# Fitting a minibinder to a greasy helix with charged edges

How do you cover an oily surface that has charges at either end? That is the problem posed by this site on the TOMM leader peptide-binding protein of Rhizocola hellebori, where a helix displays leucines and phenylalanines between acidic and basic side chains.

Here is the target: MLSAGPFGHRVASLLSPRPAVAPEFPDAAFDDVAVVVAALWRPSPALTQRIDDLAWALGKPWLLIEFDHPVVRVGPFLAPPEGPCISCYRARQSQFDENHETTSAICAAFDADPARGSAAFLPHHARIAAGLAELALSGQVAGQVLTADLLAGSIRTDQVLACHGCPRCGQSDELTRVSAGLHTLFRSFAAKADADVH

And here is our starting binder, 80 residues long: GPSLEETEAEFVRALREFIALVERGEDTSTVEFENPEVAEPIREFLEQLTLKELKIALEIVSTNDFRVTSGGRTYTLPPQ

Structure prediction before any mutation:
Amino acid sequence: MLSAGPFGHRVASLLSPRPAVAPEFPDAAFDDVAVVVAALWRPSPALTQRIDDLAWALGKPWLLIEFDHPVVRVGPFLAPPEGPCISCYRARQSQFDENHETTSAICAAFDADPARGSAAFLPHHARIAAGLAELALSGQVAGQVLTADLLAGSIRTDQVLACHGCPRCGQSDELTRVSAGLHTLFRSFAAKADADVH
Amino acid sequence: GPSLEETEAEFVRALREFIALVERGEDTSTVEFENPEVAEPIREFLEQLTLKELKIALEIVSTNDFRVTSGGRTYTLPPQ
């Protein structure tokens, strides 16, 4: 398990008695585990991309836990070589974000300063995150995101789909099978239409 | 028989209905087809797919031209 910041360390301690790996050494989080969990105290685009690159190279599933006040996001659950990947997740987020330019600037600032993040959280925020992580780890649904709105007190489940043009996810077994199935189906329709003419 | 474009339009209509019904946990047997000649092959294909796979199919046929080759001919179908 990998953790960063006070929120991340608290969530990690609730999920496992083993010491968490520091963000500087993400490859160590993959040792002797079936599923990697990363518990982060702020949005971390550069770090999550590095973790996903390792997960895809090693064929290991992983779960992102991210504190982004006023929400806690538990997910996506990512299961290489099945899509989505982290890039698909970020692209889907930006597609529906009316404040995309502001969000991108904030994320760039977080990447530029590793010491920056939310120092303030309540203990029950970490318990909510840990509880949702246990659900996500038991279900292991690729692309599932559980979002807790800490102000409204609500929980939402979303499904992230692989982006069609993604160079990584475009070679997933599911995309390949569906694409091949569609071509086979419509090839049979084309053959029938041609036979009807001739 | 229906043209390939007519068949694609009916496939996409049925696919959207399948997605909506499956998301609600409802039976897909109520989906109707205008062209009985393509109904069974389309239904059999869609019934084998998970919700995730149904959404992948929709993305493929709705975002770019769909190209199919049969008998040495290439048919290009526009996005729906």
């Amino acid at each position: 398990m990998l953790s960063a910041g006070p929120f991340g360390h608290r969530v990690a301690s609730l999920l496992s008695p083993r010491p968490a790996v520091a963000p500087e050494f993400p490859d160590a989080a993959f040792d002797d585990v079936a599923v990697v969990v990363a518990a982060l105290w702020r949005p971390s685009p550069a770090l999550t991309q590095r973790i996903d690159d390792l997960a895809w190279a090693l064929g290991k599933p992983w779960l992102l836990i991210e504190f982004d006040h006023p929400v806690v996001r538990v997910g996506p659950f990512l299961a290489p070589p099945e899509g989505p990947c982290i890039s698909c997740y970020r692209a889907r987020q930006s597609q529906f974000d009316e404040n995309h330019e502001t969000t991108s600037a904030i994320c760039a600032a977080f990447d530029a300063d590793p010491a920056r993040g939310s120092a303030a959280f309540l203990p029950h925020h970490a318990r909510i995150a840990a509880g949702l992580a246990e659900l996500a780890l038991s279900g292991q649904v690729a692309g599932q995101v559980l979002t807790a709105d800490l102000l409204a007190g609500s929980i939402r489940t979303d499904q992230v789909l692989a982006c069609h043009g993604c160079p990584r996810c475009g070679q997933s077994d599911e995309l390949t099978r569906v694409s091949a199935g569609l071509h086979t189906l419509f090839r049979s329709f084309a053959a029938k239409a041609d036979a009807d003419v001739h | 028989g229906p043209s390939l474009e007519e068949t694609e339009a009916e496939f996409v209509r049925a696919l959207r209905e399948f997605i909506a019904l499956v998301e609600r946990g409802e039976d897909t047997s109520t989906v109707e087809f205008e062209n009985p000649e393509v109904a069974e092959p389309i239904r059999e294909f869609l019934e084998q797919l998970t919700l995730k796979e149904l959404k992948i199919a929709l993305e493929i046929v709705s975002t770019n031209d769909f190209r199919v080759t049969s008998g040495g001919r290439t048919y290009t179908l526009p996005p729906q």

All structures and binding effects here are computed, and none has been tested at the bench.

At the outset, binder Phe11, Phe45 and Phe66 surround target Leu182, while binder Leu4, Thr7, Val38, Pro41 and Ile42 gather around target Phe189. Binder Lys52 and Glu53 form salt bridges with target Glu174 and Arg177, respectively. Each step makes a few swaps in the running best and is judged against it.

## 1. Glu8→Asn and Glu53→Arg

The predicted outcome of Glu8→Asn with Glu53→Arg is no real change in binding. The charge reversal in the binder's third helix breaks the bridge to target Arg177, but the pose shifts and Arg53 takes over target Glu174 from binder Lys52. These pairings seem negotiable. We keep the starting design.

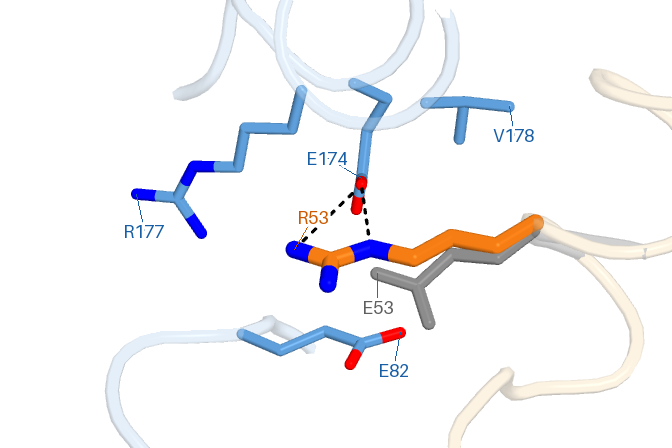
Glu53→Arg, with the old side chain gray, the new one orange, and target residues including Glu174 and Arg177 blue. Here and below, any dashes link polar atoms that lie close in one sampled model; some don't hold up in repeat predictions, and the text doesn't count them.

## 2. Leu4→Ile, Glu8→Arg, Ala57→Lys and Ile60→Gln

With these four swaps introduced, predicted affinity falls sharply. No reliable pose emerges, so we can only infer a cause: Lys57 and Gln60 would bring polar groups toward greasy target Leu182.

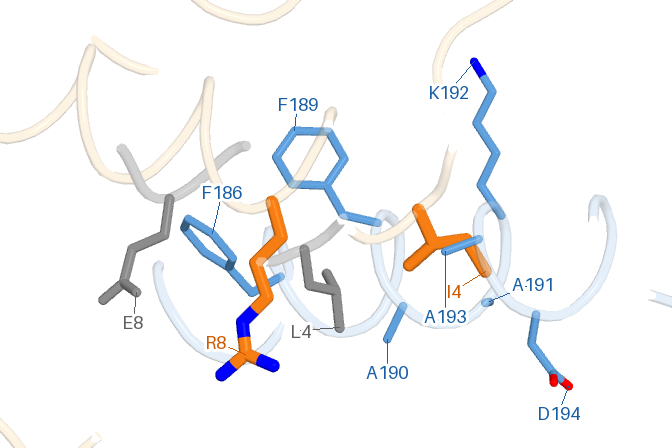
Leu4→Ile and Glu8→Arg, overlaid on the earlier pose near target Phe186, Phe189 and Ala190.

## 3. Phe11→Trp and Lys52→Tyr

Per the model, this pair probably lowers affinity a great deal. The binder cannot be placed with confidence. Tryptophan may be too bulky where Phe11 meets target Leu182, Leu185 and Phe186, and tyrosine offers target Glu174 no positive charge.

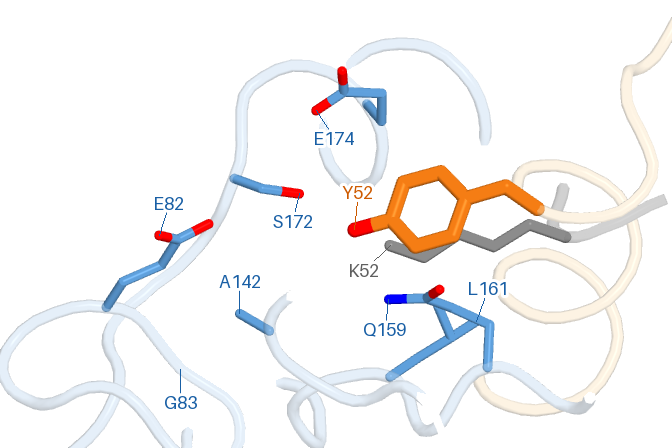
Lys52→Tyr near target Gln159, Leu161 and Glu174.

## 4. Pro41→Met, Phe45→Leu, Lys52→Tyr and Val61→Trp

If these swaps go in, binding is expected to weaken severely. Again the pose is uncertain. Shrinking Phe45 could loosen its fit against target Gly181, Leu182 and Leu185, but any of the four may contribute.

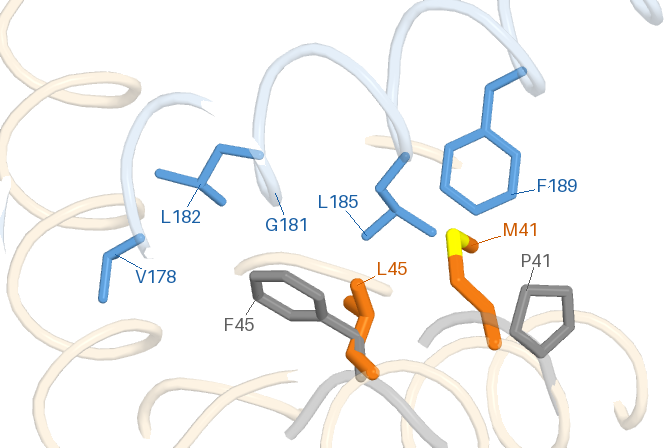
Phe45→Leu and Pro41→Met, overlaid on the earlier pose near target Leu182, Leu185 and Phe189.

## 5. Lys52→Met and Glu53→Trp

The computed outcome of these two swaps is a loss of binding. We have no dependable structure, but removing both charges plausibly leaves target Glu174 and Arg177 without partners.

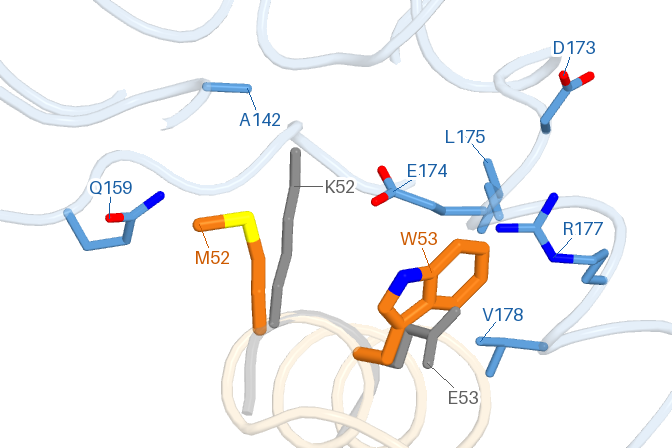
Glu53→Trp and Lys52→Met, overlaid on the earlier pose near target Glu174 and Arg177.

## 6. Glu8→Phe and Glu44→Tyr

With this pair introduced, modelled affinity rises. Glu44, in the binder's second helix, has no lasting contact, whereas Tyr44 lies against target Phe96, Asp158, Gln159 and Val160. Nearby, binder Glu40 gains a salt bridge to target Arg156. The broader interface probably helps, though Phe8 may also suit target Phe186 better than glutamate does. Both swaps carry forward.

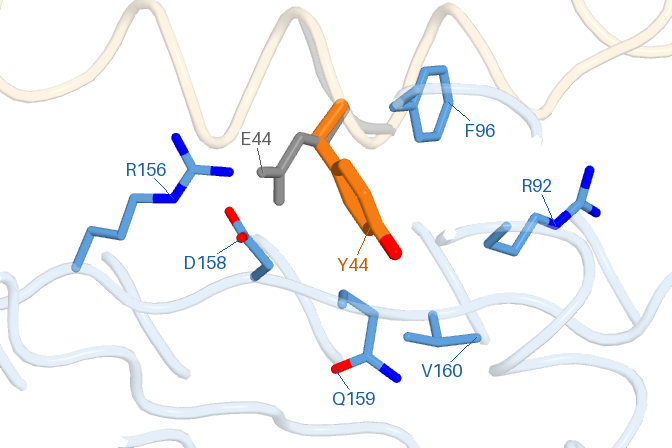
Glu44→Tyr near target Phe96, Asp158, Gln159 and Val160.

## 7. Val38→Ala and Pro78→Lys

Per the model, these loop swaps probably leave affinity about where it is. The smaller Ala38 still reaches target Phe189, and binder position 78 stays out of the interface. The running best stands.

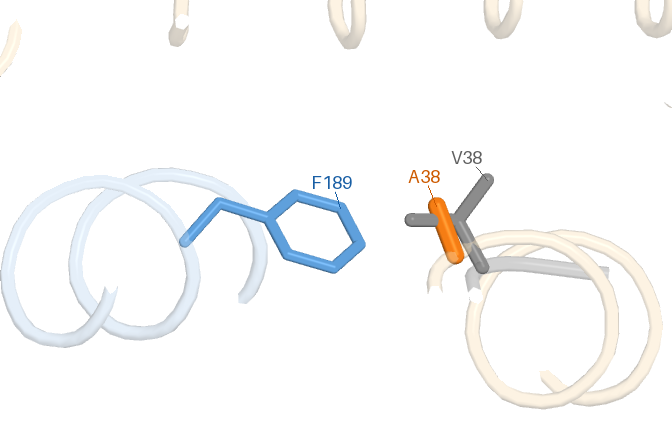
Val38→Ala beside target Phe189.

## 8. Pro41→Ser and Arg67→Glu

If we make these swaps, binding is predicted to improve. Ser41 keeps the contact with target Phe189 and adds hydrogen bonds to target Asp158 and the Thr157 backbone. Serine can donate hydrogen bonds where proline cannot, which is the likelier explanation, since binder position 67 simply keeps its backbone bond to target His183. Both join the running best.

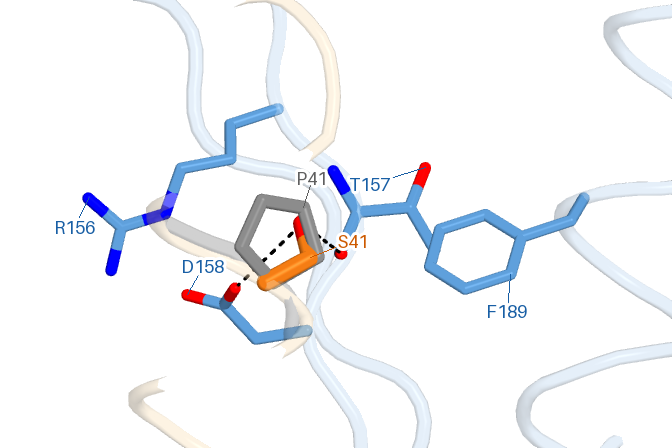
Pro41→Ser near target Thr157, Asp158 and Phe189.

## 9. Glu40→Lys and Ser70→Val

The modelled outcome of this pair is essentially unchanged binding. Lys40 trades the bridge to target Arg156 for a like-charge encounter, while Val70 extends its reach from target Ala190 to Arg187 and Ala191. The effects may cancel, or both may be small. Neither swap is kept.

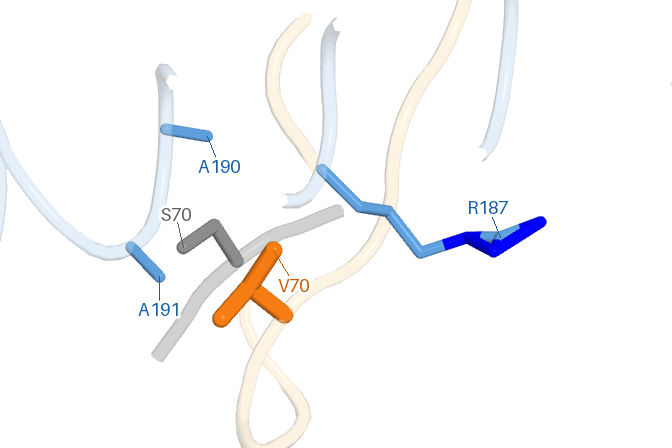
Ser70→Val near target Arg187, Ala190 and Ala191.

## 10. Glu40→Asn and Ala57→Phe

With these two in place, predicted affinity falls. Asn40 gives up the bridge to target Arg156. Phe57 settles against target Val178, Ser179 and Leu182, yet binder Phe11 and Ile56 lose contacts, so the ring may be wedging its neighbours away.

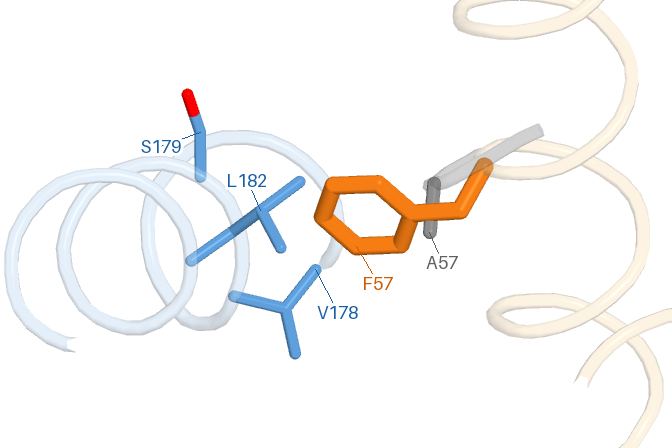
Ala57→Phe near target Val178, Ser179 and Leu182.

## 11. Leu49→Phe and Ser70→Lys

The model suggests that these swaps lower affinity. Lys70 still touches target Ala190, and Phe49, in a loop, gains target Arg177 and Val178. But binder Glu40 parts from target Arg156, and binder Ser41 from target Thr157. Perhaps packing gained in one place unseats another.

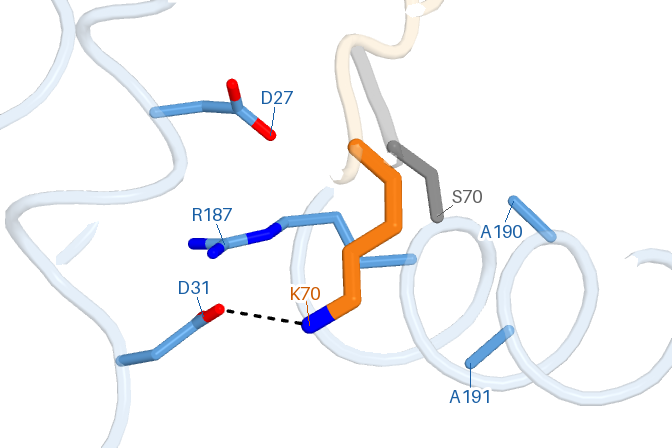
Ser70→Lys near target Arg187, Ala190 and Ala191.

## 12. Phe11→Ala, Glu40→Ile, Tyr44→Met and Phe45→Ile

If all four are introduced, binding is expected to weaken greatly. Ala11 no longer reaches target Leu182 or Leu185, Ile45 also leaves Leu182, and Met44 retains only target Asp158. Binder Ser41 loses its hydrogen bonds too. Removing three aromatic rings probably hollows out the interface.

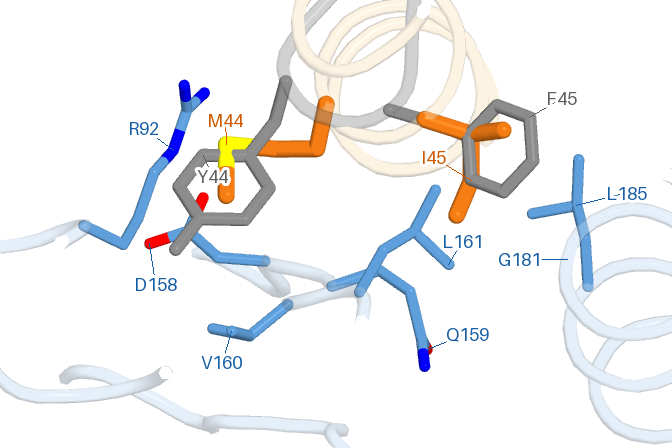
Phe45→Ile and Tyr44→Met near target Asp158, Gln159, Leu161 and Leu185.

## 13. Tyr44→Phe and Tyr75→Phe

The predicted outcome of these two swaps is a loss of binding. Both rings keep their packing partners, so the contacts do not explain it. The missing hydroxyls may matter, but we cannot say which one.

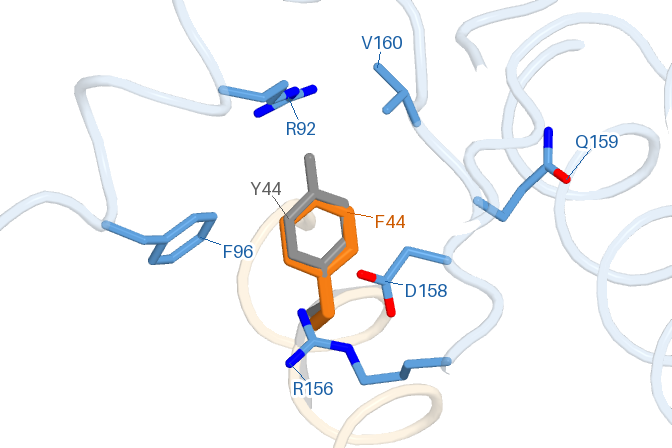
Tyr44→Phe near target Phe96, Asp158, Gln159 and Val160.

## 14. Glu17→Ala, Leu21→Ala, Ser41→Pro and Tyr44→Glu

With this set introduced, computed affinity drops. Binder positions 17 and 21 lie outside the interface. The other two revert to their starting residues, surrendering the hydrogen bonds to target Thr157 and Asp158 and the packing around target Phe96, which is the likely cost.

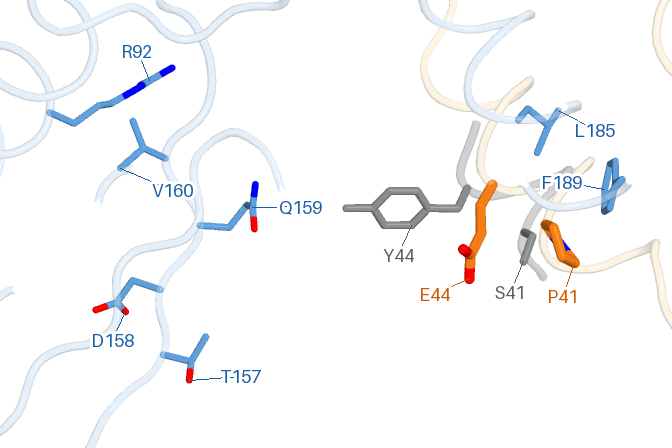
Tyr44→Glu and Ser41→Pro near target Thr157, Asp158, Val160 and Phe189.

## 15. Glu32→Ser, Ile56→Ala, Ile60→Leu and Val61→Leu

Per the model, this combination probably boosts affinity. In the third helix, Leu61 now rests on target Leu182, while Ala56 and Leu60 only graze a surface that the isoleucines press against. Ser32 makes no lasting contact. The helix may sit more comfortably, though the contacts give no clear reason. All four carry forward.

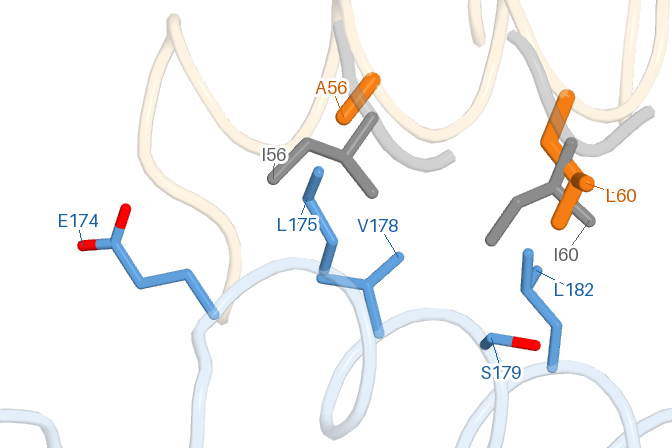
Ile60→Leu and Ile56→Ala near target Leu175, Val178, Ser179 and Leu182.

## 16. Glu47→Leu and Arg73→Lys

If these swaps are made, binding is predicted to improve. Leu47 keeps the backbone hydrogen bond to target Gln95 and the contact with target Phe96, whose ring plausibly prefers leucine to a carboxylate. Lys73 loses arginine's salt bridge to target Asp194, so that bridge appears dispensable. We keep both.

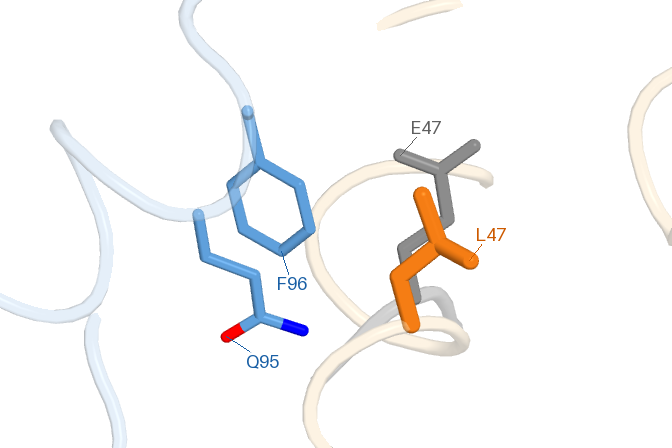
Glu47→Leu beside target Gln95 and Phe96.

## What this target asks of a binder

The overall best combines steps 6, 8, 15 and 16, and is predicted to bind far better than the start, with a confidently modelled interface.

Here is its sequence: GPSLEETFAEFVRALREFIALVERGEDTSTVSFENPEVAESIRYFLLQLTLKELKAALELLSTNDFEVTSGGKTYTLPPQ

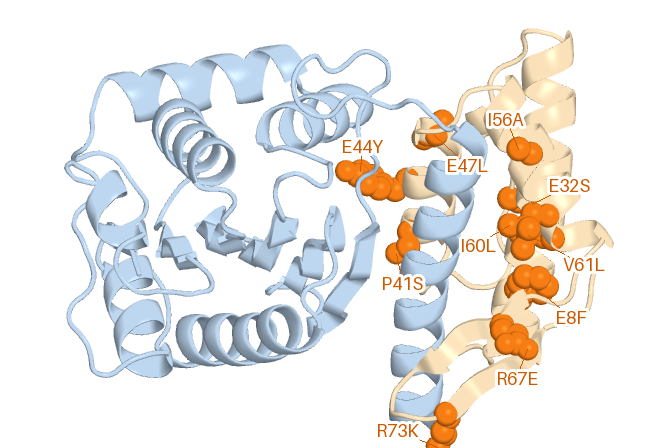
The final complex, with the target pale blue, the binder pale orange, and side chains that differ from the start as orange spheres.

The predictions favor a hydrophobic cradle for target Leu182, Leu185 and Phe186, built from binder phenylalanines at 8, 11, 45 and 66 and leucine at 61. They also favor a second grip, on target Phe96 and the stretch from Thr157 to Val160. There the binder does best with a small hydrogen-bonding residue at 41, a nonpolar one at 47, and tyrosine at 44. In the final model, binder Tyr44 and Tyr75 hydrogen-bond to target Gln93 and Asp194, respectively, which may explain step 13.

Because the swaps come in groups, these assignments remain inferences. Still, the predictions argue against stripping the central aromatic rings, adding bulk at binder position 57, or removing both charges at 52 and 53. Individual salt bridges look expendable, and extra packing seems worthwhile only when it leaves both grips in place.